# Substitutions in an antibody Fv against a TusA family sulfurtransferase

A cysteine in a loop, just ahead of a proline and the start of a helix, is the most distinctive residue of this site. It belongs to the target, a sulfurtransferase TusA family protein from Rhodospirillales, and the binder is an antibody Fv. The structures and binding outcomes described here are all computational predictions, not experimental measurements.

Target sequence: MGDTTVLDVKGLGCPVPILRANRAVKEMIPGDTLEILATDSDAPQDFEIFCDNTGHRYLGCEKQDDVFVIRLEIVT

Starting design: VH: QVQLVESGGGVVQPGRSLRLSCAASGFTISSYDMHWVRQAPGKGLEWVAIIWSDGSNKYYADSVKGRFTISRDNSKNTLHLQMNSLRAEDTAIYYCAREANFLGAFRLGNPMDVWGQGTTVTVSS VL: QSVLTQPPSVSEAPRQRVTISCSGSSSEFEDYAINWYQQFPGKAPKLLIYYDDFRYSGVSDRFSGSKSGTSASLAISGLQSEDEAYYYCAAWDKSINRAVFGGGTKLTVL

Structure prediction before any mutation:
């Protein structure tokens, strides 16, 4: 079980959440989890596609109130 | 084969109008936001305009706003640029460009992945 | 208005590595997606790198992108004479709904 890094992108829209996530994953190692806090309704799908493009594992999305909590695991 | 071909360039006097066309083949422009980009002789690239895939929004560079109109005819697979009140500084090669839609993931800030070879507009008195 | 600043020219010897910088005047530069284009004289631009560091399909892995702070870079390793071209960075400025190109950089391979 790796470390968890939280990325807060509430109130931010495309492309900012993806750009900041791409930056964050470069400082992480395989097995780590990135937890993204987002309010853009497109963010969950954007991060599925991000994982498809990067090879990281999409773990899922939970909605807590008006916040999407998205998690992915660093693979490479 | 994916291709964009511009036409309608020419030599015109200041104050006149010109209409550029861009024909797409090998793909359907209805799925893509489309751009015009120009390049003055010996100069760099200057973005001119964008039109969204459904035609609902258009944006222009300040240098052409109010004079140029971007439009599309999705049924004919064509993009257009109506250029009114032409000035000498509008002299350039005009490129038509397709904005990539990489499975929808990066909806803003997408690059232009397909370019035409350009059509030349010269405005001189 | 956002401005993307590039050096007007860079040069480097064959088989060496060169970097081409692109810097922004806006404090929001880190949140711009930076794209890179190659243009040979008399030809249309060609996409190399998008969203800072994703390589476009078919582009050699000798080309790479990076971004840190208010500066982005295009790196070209193993320089070849066919890499001589103009290189442009570009971004979409979301605050004004406009695309912006840098001034372009001429690469010479000596």
């Amino acid at each position: 079980m790796g470390d968890t890094t939280v990325l807060d992108v509430k109130g931010l829209g495309c492309p900012v959440p993806i750009l900041r996530a791409n930056r964050a994953v470069k400082e992480m190692i395989p097995g780590d989890t990135l937890e993204i806090l987002a309010t853009d309704s497109d963010a969950p799908q954007d991060f599925e596609i991000f994982c498809d493009n990067t090879g990281h594992r999409y773990l899922g999305c939970e909605k807590q109130d008006d916040v999407f909590v998205i998690r992915l695991e660093i693979v490479t | 084969q994916v291709q964009l071909v511009e036409s309608g360039g020419g030599v015109v006097q200041p104050g006149r109008s010109l209409r550029l066309s861009c024909a797409a083949s090998g793909f359907t422009i209805s799925s893509y936001d489309m751009h015009w980009v120009r390049q003055a002789p010996g100069k760099g690239l200057e973005w001119v305009a964008i039109i969204w895939s459904d035609g609902s929004n258009k944006y222009y560079a300040d240098s052409v706003k109010g004079r140029f109109t971007i439009s599309r005819d999705n049924s004919k697979n064509t993009l257009h640029l109506q250029m009114n009140s032409l000035r000498a500084e509008d002299t350039a090669i005009y490129y038509c460009a397709r904005e990539a839609n990489f499975l929808g993931a990066f909806r803003l800030g997408n690059p232009m992945d397909v370019w035409g070879q350009g059509t030349t507009v010269t405005v001189s008195s | 208005q956002s401005v993307l600043t590039q050096p007007p020219s860079v040069s480097e010897a064959p088989r060496q590595r060169v970097t081409i910088s692109c810097s922004g005047s806006s404090s929001e530069f880190e949140d711009y997606a930076i794209n890179w284009y190659q243009q040979f004289p008399g030809k249309a631009p060609k996409l190399l790198i998008y969203y800072d560091d994703f390589r476009y399909s078919g582009v050699s892995d000798r080309f790479s992108g990076s971004k840190s702070g208010t500066s982005a870079s295009l790196a070209i390793s193993g320089l070849q004479s066919e890499d001589e071209a103009y290189y442009y960075c570009a971004a979409w400025d979301k605050s004004i709904n406009r695309a912006v190109f840098g001034g372009g950089t001429k690469l010479t391979v000596l």

Numbering is sequential along each chain. Binder residues carry the label VH or VL, and unlabeled residues belong to the target.

Beyond Cys14, one helix presents the nonpolar Pro15, Val16, Ile18 and Leu19, along with Asn22 and the basic Arg20, Arg23 and Lys26. Another carries Asp42, Asp46, Ile49, Phe50, Asn53 and Thr54. The starting design meets this surface mainly through CDR-H3, CDR-L1 and CDR-L2. Each trial makes its substitutions in the current lead, initially the starting design, and is compared with it.

## VH Phe106Tyr / VL Asp31Gly

VH Phe106Tyr / VL Asp31Gly is strongly disfavored by the calculation. In the starting design, VH Phe106 of CDR-H3 rests against Ile18, while VL Asp31 of CDR-L1 lies on Val16 and forms a salt bridge with Arg20. The variant cannot be placed reliably on the target. Losing the carboxylate or bringing a hydroxyl toward a nonpolar surface could each be responsible.

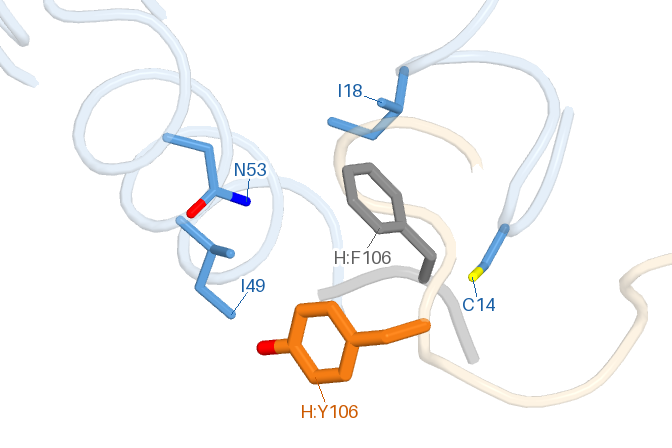
VH Phe106Tyr near Cys14, Ile18, Ile49 and Asn53, with the old side chain in gray, the new one in orange and target residues in blue. Here and below, any dashes link polar atoms that lie close in one sampled model; the text follows the consensus of the predictions, so the two can differ.

## VL Tyr32Met

VL Tyr32Met outperforms the starting design in silico and becomes the current lead. Old and new side chains at this CDR-L1 position only graze Leu19, so direct contact explains little. The neighboring VL Asp31, however, gains a salt bridge with Arg23. Exchanging a rigid ring for a flexible chain may let the loop settle closer to the basic residues.

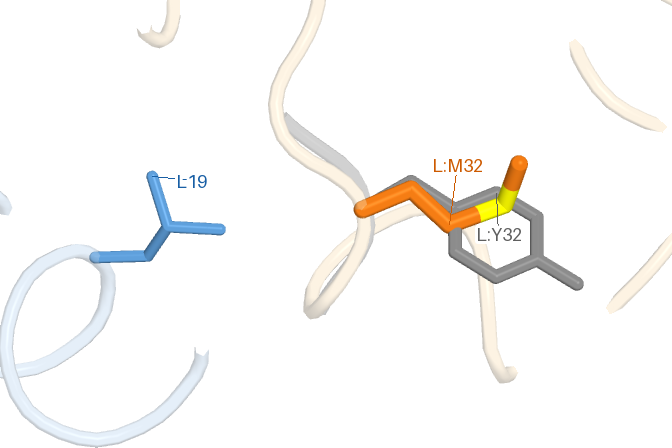
VL Tyr32Met beside Leu19.

## VH Leu103Phe / VH Ala105Ser

The calculation strongly favors VH Leu103Phe / VH Ala105Ser, and both CDR-H3 substitutions are carried forward. Where VH Leu103 only brushes Ile49, the phenylalanine settles against Ile18, Asp46, Ile49 and Phe50, spanning the two helices. VH Ala105 sits against Asp42, and the serine makes lighter contact there. A broad ring covering a largely hydrophobic patch is the likelier source of the gain, although the substitutions are not tested separately.

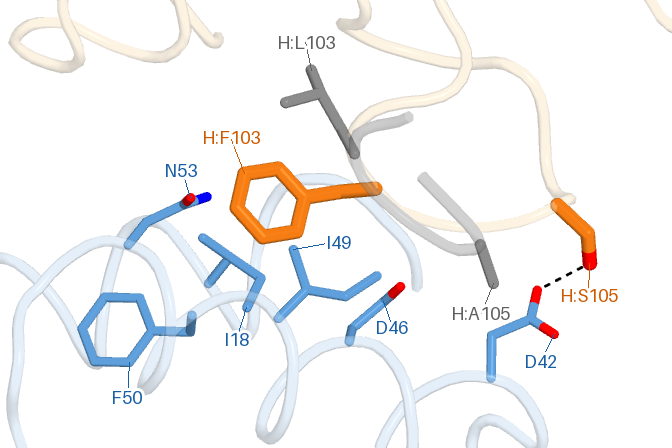
VH Leu103Phe / VH Ala105Ser among Ile18, Asp42, Asp46, Ile49 and Phe50, with the old binder superposed on the new pose.

## VH Phe106Pro

VH Phe106Pro performs on a par with the current lead in silico and is not adopted. By this stage VH Phe106 has lost its contact with Ile18, and neither it nor the proline touches the target consistently. The position appears to tolerate both the loss of its aromatic ring and a more constrained backbone.

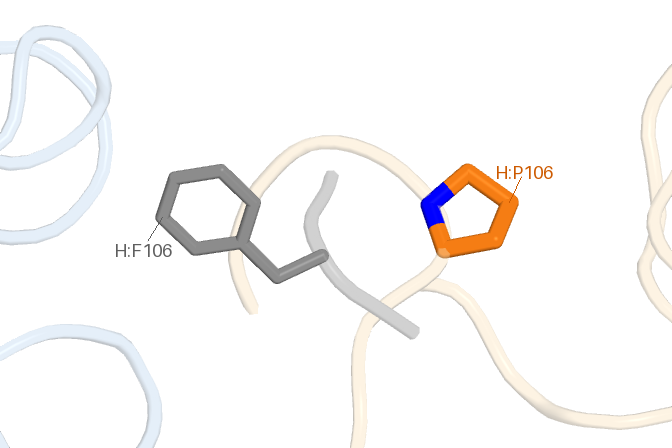
VH Phe106Pro, with the old binder superposed on the new pose and no target residue near enough to draw.

## VH Gly104Trp / VL Tyr51Glu

With VH Gly104Trp / VL Tyr51Glu, the design underperforms by a wide margin in silico. In the current lead, the backbone of VH Gly104 hydrogen-bonds to Asp46, and VL Tyr51 of CDR-L2 covers Pro15, Ile18 and Leu19. No dependable binding mode emerges for the variant. Tryptophan may crowd a close backbone approach, and glutamate puts a charge against a hydrophobic surface, so either could do the damage.

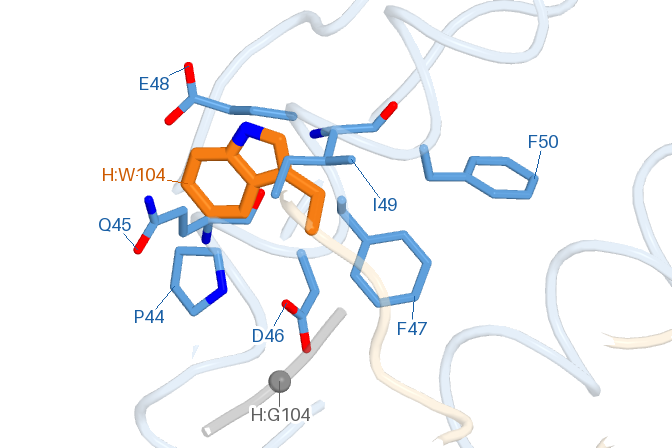
VH Gly104Trp near Gln45, Asp46, Ile49 and Phe50, with the variant superposed on the earlier design's pose.

## VH Arg107Asn / VH Leu108Phe

VH Arg107Asn / VH Leu108Phe is favored by the calculation and becomes the current lead. VH Arg107, which forms salt bridges with Asp40 and Asp42 in the starting design, has no stable partner by now. The shorter, neutral asparagine tucks against Cys14. Next door in CDR-H3, VH Leu108 skims Cys14 and Pro15, whereas the phenylalanine makes no lasting target contact. The new fit at Cys14 may help, but so might a change in loop shape.

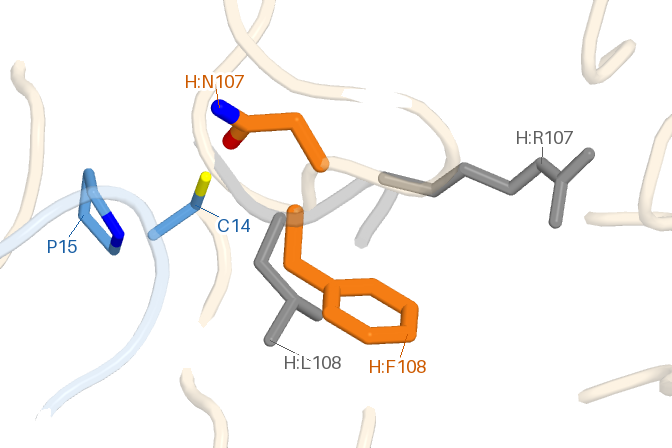
VH Arg107Asn / VH Leu108Phe beside Cys14 and Pro15.

## VL Ala33Tyr

VL Ala33Tyr underperforms severely in silico. The methyl group of VL Ala33, in CDR-L1, fits against Pro15 and Leu19, and with tyrosine there the model finds no convincing placement on the target. Because this substitution stands alone, the loss can be assigned to it. The likely reason is that the space against the helix is too tight for a ring.

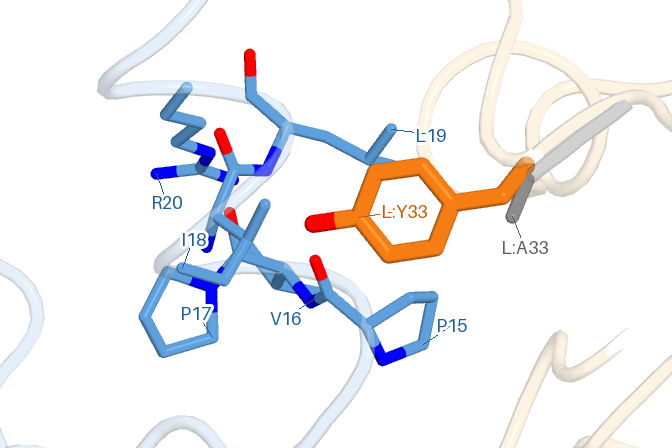
VL Ala33Tyr near Pro15, Val16, Ile18 and Leu19, with the variant superposed on the earlier design's pose.

## VH Phe103Gly / VH Asn107Arg

The calculation heavily disfavors VH Phe103Gly / VH Asn107Arg. Without the ring that covers Ile18, Asp46, Ile49 and Phe50, VH Gly103 makes only glancing contact with Gln45, Asp46 and Ile49. The restored VH Arg107 sits more loosely at Cys14 than the asparagine, and the backbone hydrogen bond from VH Gly104 to Asp46 disappears. This suggests that the ring also helps hold the neighboring backbone in place, though the arginine may share the blame.

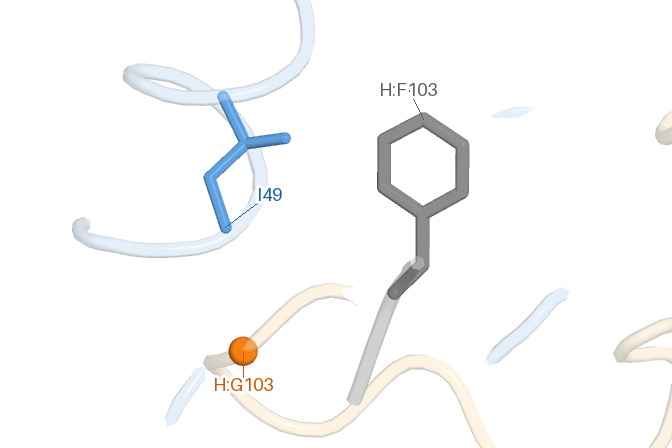
VH Phe103Gly beside Ile49, with the old binder superposed on the new pose.

## VH Phe103Ile / VH Gly109Ala

VH Phe103Ile / VH Gly109Ala also underperforms greatly in silico. Isoleucine is hydrophobic, but it only brushes Ile49 and Asn53 instead of filling the phenylalanine's place. Further along CDR-H3, VH Ala109 presses on Pro15, which the glycine merely skims. The backbone hydrogen bonds from VH Gly104 to Asp46 and from VH Ser105 to Asp42, both present in the current lead, are lost. A branched side chain may fit poorly, or the added methyl may displace the loop.

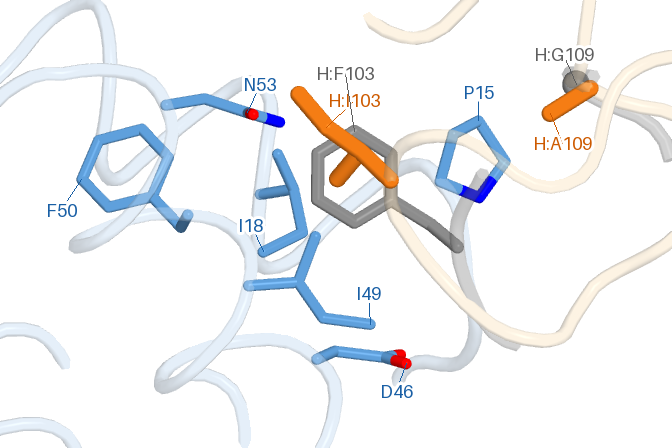
VH Phe103Ile / VH Gly109Ala among Pro15, Ile18, Asp46, Ile49, Phe50 and Asn53.

## VH Phe103Met / VL Asp52Glu

VH Phe103Met / VL Asp52Glu is disfavored by the calculation, and by a large margin. Methionine reaches the phenylalanine's partners and Asn53, but touches them all lightly. In CDR-L2, VL Asp52 just grazes Leu19, whereas the longer glutamate lies against it and forms a salt bridge with Arg23.

The surrounding contacts rearrange. The VH Phe102 backbone gains a hydrogen bond to Asn53. VH Ser105 now rests on Asp42 and switches its backbone hydrogen bond from Asp42 to Asp46, while VH Gly104 loses Asp46 and VL Phe54 leaves Asn53. The new polar contacts apparently cannot make up for the looser packing.

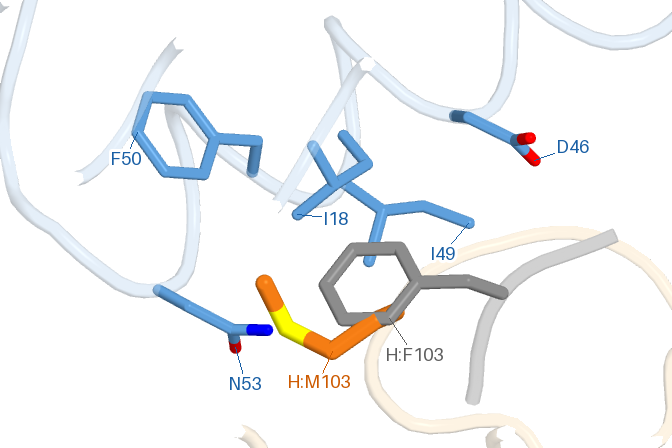
VH Phe103Met among Ile18, Asp46, Ile49, Phe50 and Asn53.

## VL Tyr51Met / VL Asp52Trp

In silico, VL Tyr51Met / VL Asp52Trp underperforms the current lead considerably. Methionine keeps the tyrosine's contacts with Pro15 and Leu19 but misses Ile18. Tryptophan lies against Leu19 and Arg23, where the aspartate hardly reaches the target. Elsewhere, backbone hydrogen bonds from VH Ser105 to Asp42 and from VL Glu30 to Arg23 are lost, as is the contact of VL Phe54 with Asn53. Such scattered losses suggest that the reshaped CDR-L2 shifts how the Fv sits.

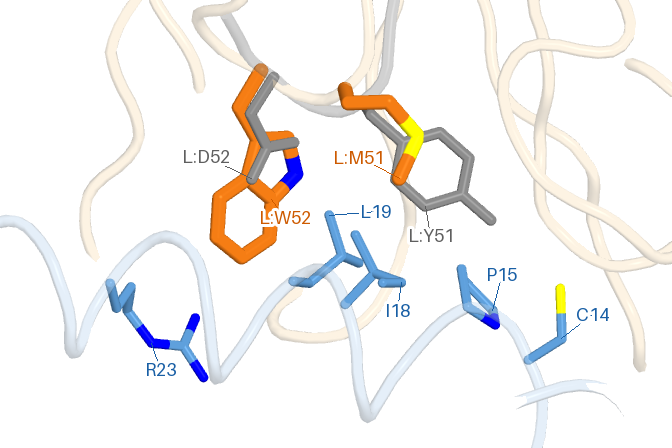
VL Tyr51Met / VL Asp52Trp near Pro15, Ile18, Leu19 and Arg23.

## VL Met32Gly / VL Tyr51Met

VL Met32Gly / VL Tyr51Met is sharply disfavored by the calculation. VL Gly32 grazes Leu19 just as the methionine does, and this time VL Met51 retains Pro15, Ile18 and Leu19. The visible loss is the backbone hydrogen bond from VH Ser105 to Asp42, which hardly accounts for so large a drop. A floppier CDR-L1 or the missing flat tyrosine ring may contribute.

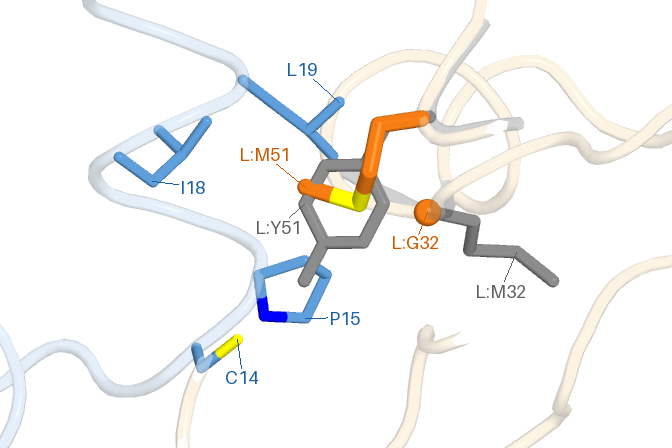
VL Met32Gly / VL Tyr51Met near Cys14, Pro15, Ile18 and Leu19.

## VL Asp53Asn / VL Phe54Tyr

The variant carrying VL Asp53Asn / VL Phe54Tyr underperforms badly in silico. In the current lead, VL Asp53 hydrogen-bonds to Asn22 and pairs with Lys26, while VL Phe54 nestles among Asn22, Phe50, Asn53 and Thr54. Conservative as these CDR-L2 substitutions look, they leave no trustworthy model of the complex. An amide cannot form the salt bridge, and the added hydroxyl may find no room.

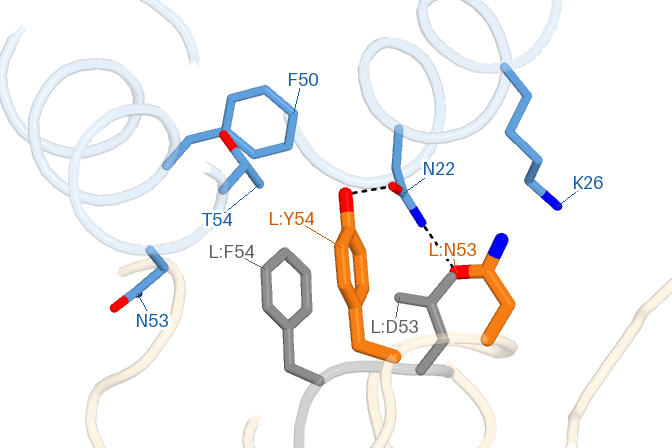
VL Asp53Asn / VL Phe54Tyr among Asn22, Lys26, Phe50, Asn53 and Thr54.

## VH Ser105Gly / VL Phe54Ile

The calculation strongly disfavors VH Ser105Gly / VL Phe54Ile. VH Ser105 hydrogen-bonds to Asp42 through both its backbone and its hydroxyl, whereas glycine keeps only a faint contact. Isoleucine gives up the broad contact of VL Phe54 with Asn22, Phe50, Asn53 and Thr54, and merely brushes Asn53. Polar and packing contacts weaken together, so their shares of the loss are unknown.

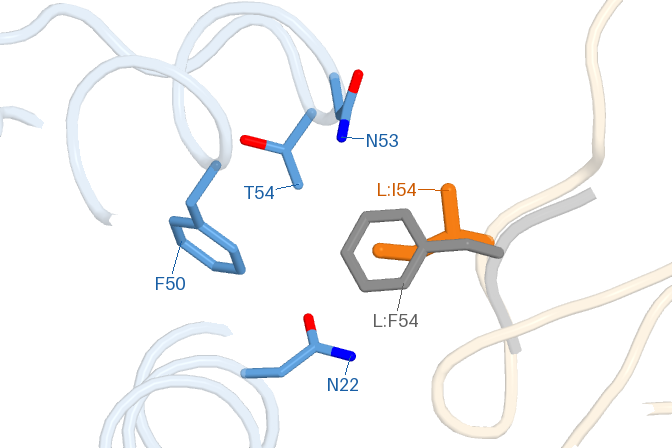
VL Phe54Ile near Asn22, Phe50, Asn53 and Thr54.

## VL Asp31Ser / VL Asp52Ala

VL Asp31Ser / VL Asp52Ala underperforms steeply in silico. VL Asp31 lies on Val16 and forms salt bridges with Arg20 and Arg23, while VL Asp52 only skims Leu19. The variant has no reliably modelled position on the target. Both substitutions remove negative charge facing a basic helix, and the contacts make VL Asp31 the more probable cause.

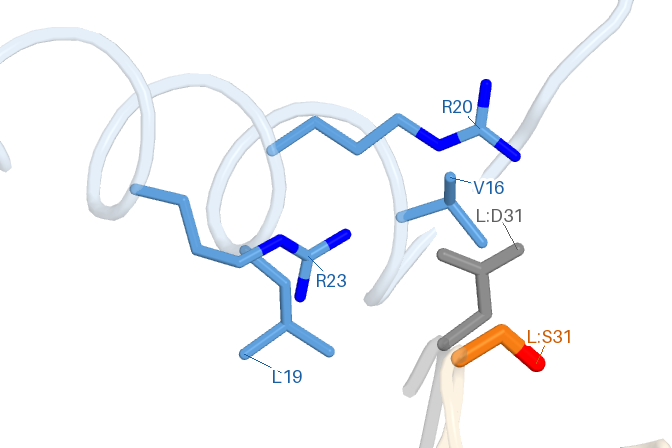
VL Asp31Ser near Val16, Leu19, Arg20 and Arg23, with the variant superposed on the earlier design's pose.

## VH Gly104Ser / VL Asp31Thr

VH Gly104Ser / VL Asp31Thr is heavily disfavored by the calculation. VH Ser104 preserves the backbone hydrogen bond to Asp46 and adds contact with Gln45. VL Thr31 stays on Val16 but cannot form the aspartate's salt bridges. Backbone hydrogen bonds from VH Ser105 to Asp42 and from VL Glu30 to Arg23 also go. The framework residue VL Lys67 is no longer close to Arg23, but easing that repulsion seems a poor exchange for the lost charge pairing.

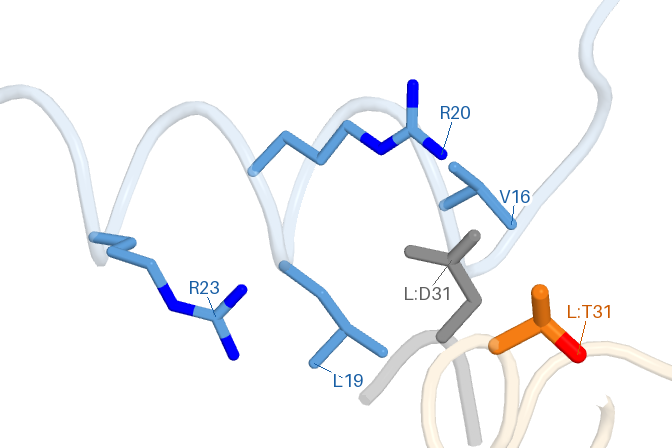
VL Asp31Thr near Val16, Leu19, Arg20 and Arg23.

## VH Phe102Gly / VL Tyr51Lys

With VH Phe102Gly / VL Tyr51Lys, the design underperforms markedly in silico. VH Phe102 of CDR-H3 has only slight contact with Ile49, whereas VL Tyr51 covers Pro15, Ile18 and Leu19. The calculation does not settle on a credible pose. Like glutamate before it, lysine brings a charge to a nonpolar patch, although the glycine may also loosen CDR-H3.

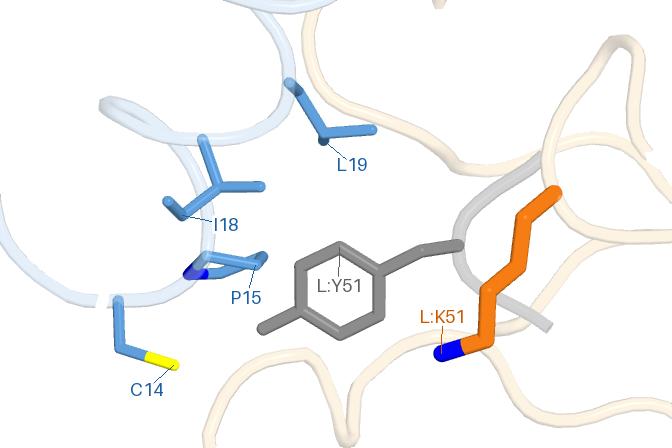
VL Tyr51Lys beside Cys14, Pro15, Ile18 and Leu19.

## VH Gly104His / VL Glu30Asp

VH Gly104His / VL Glu30Asp is disfavored by the calculation, though less steeply than the preceding variant. Histidine keeps the backbone hydrogen bond to Asp46 and leans on Asp42 and Gln45. In CDR-L1, VL Asp30 retains the backbone hydrogen bond to Arg23 and also rests against that residue. VH Ser105 gains contact with Cys14 but loses its backbone hydrogen bond to Asp42. That bond is also lost in the VH Ser104 variant, so a side chain here may nudge the loop out of position.

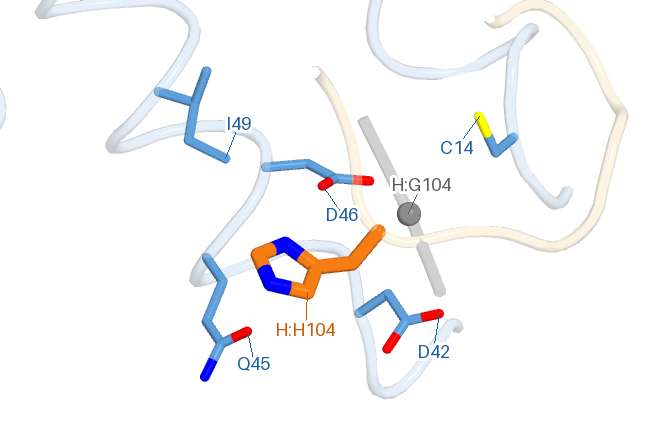
VH Gly104His among Cys14, Asp42, Gln45, Asp46 and Ile49.

## The resulting design

The best design overall combines VL Tyr32Met with VH Leu103Phe / VH Ala105Ser / VH Arg107Asn / VH Leu108Phe. It far outperforms the starting design in silico, and its interface is predicted with confidence.

Final design: VH: QVQLVESGGGVVQPGRSLRLSCAASGFTISSYDMHWVRQAPGKGLEWVAIIWSDGSNKYYADSVKGRFTISRDNSKNTLHLQMNSLRAEDTAIYYCAREANFFGSFNFGNPMDVWGQGTTVTVSS VL: QSVLTQPPSVSEAPRQRVTISCSGSSSEFEDMAINWYQQFPGKAPKLLIYYDDFRYSGVSDRFSGSKSGTSASLAISGLQSEDEAYYYCAAWDKSINRAVFGGGTKLTVL

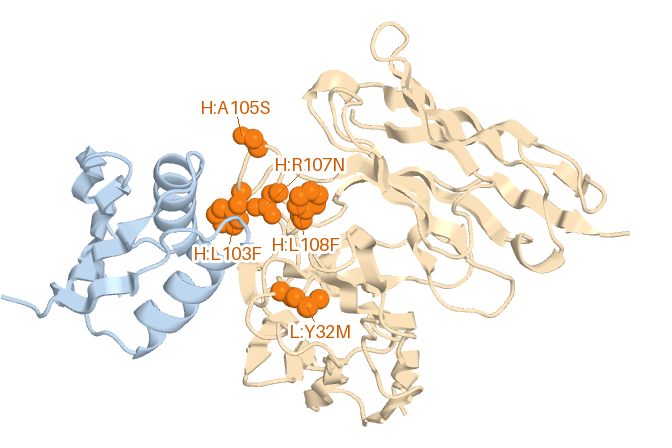
The whole final complex, with the target in pale blue, the binder in pale orange and side chains that differ from the start as orange spheres.

## What this target wants from a binder

The predictions favor aromatic rings on the nonpolar surface: VH Phe103 across Ile18, Ile49 and Phe50, VL Tyr51 over Pro15, Ile18 and Leu19, and VL Phe54 near Phe50 and Thr54. They favor carboxylates along the basic helix, with VL Asp31 at Arg20 and Arg23 and VL Asp53 at Lys26.

Small residues suit the close approaches in the model: VL Ala33 against Pro15 and Leu19, and VH Gly104 and VH Ser105 hydrogen-bonding to Asp46 and Asp42. VL Met32 is preferred to tyrosine, apparently for indirect reasons. Cys14 is met by VH Asn107 and by a hydrogen bond from VL Lys94 of CDR-L3 to its backbone, though that lysine is never varied.

The predictions argue against a bulky side chain at VL Ala33, a charge at VL Tyr51, aliphatic replacements for the three rings, neutralizing VL Asp31 or VL Asp53, and enlarging VH Gly104. Only the first of these is tested alone, and the rest are inferred from paired substitutions.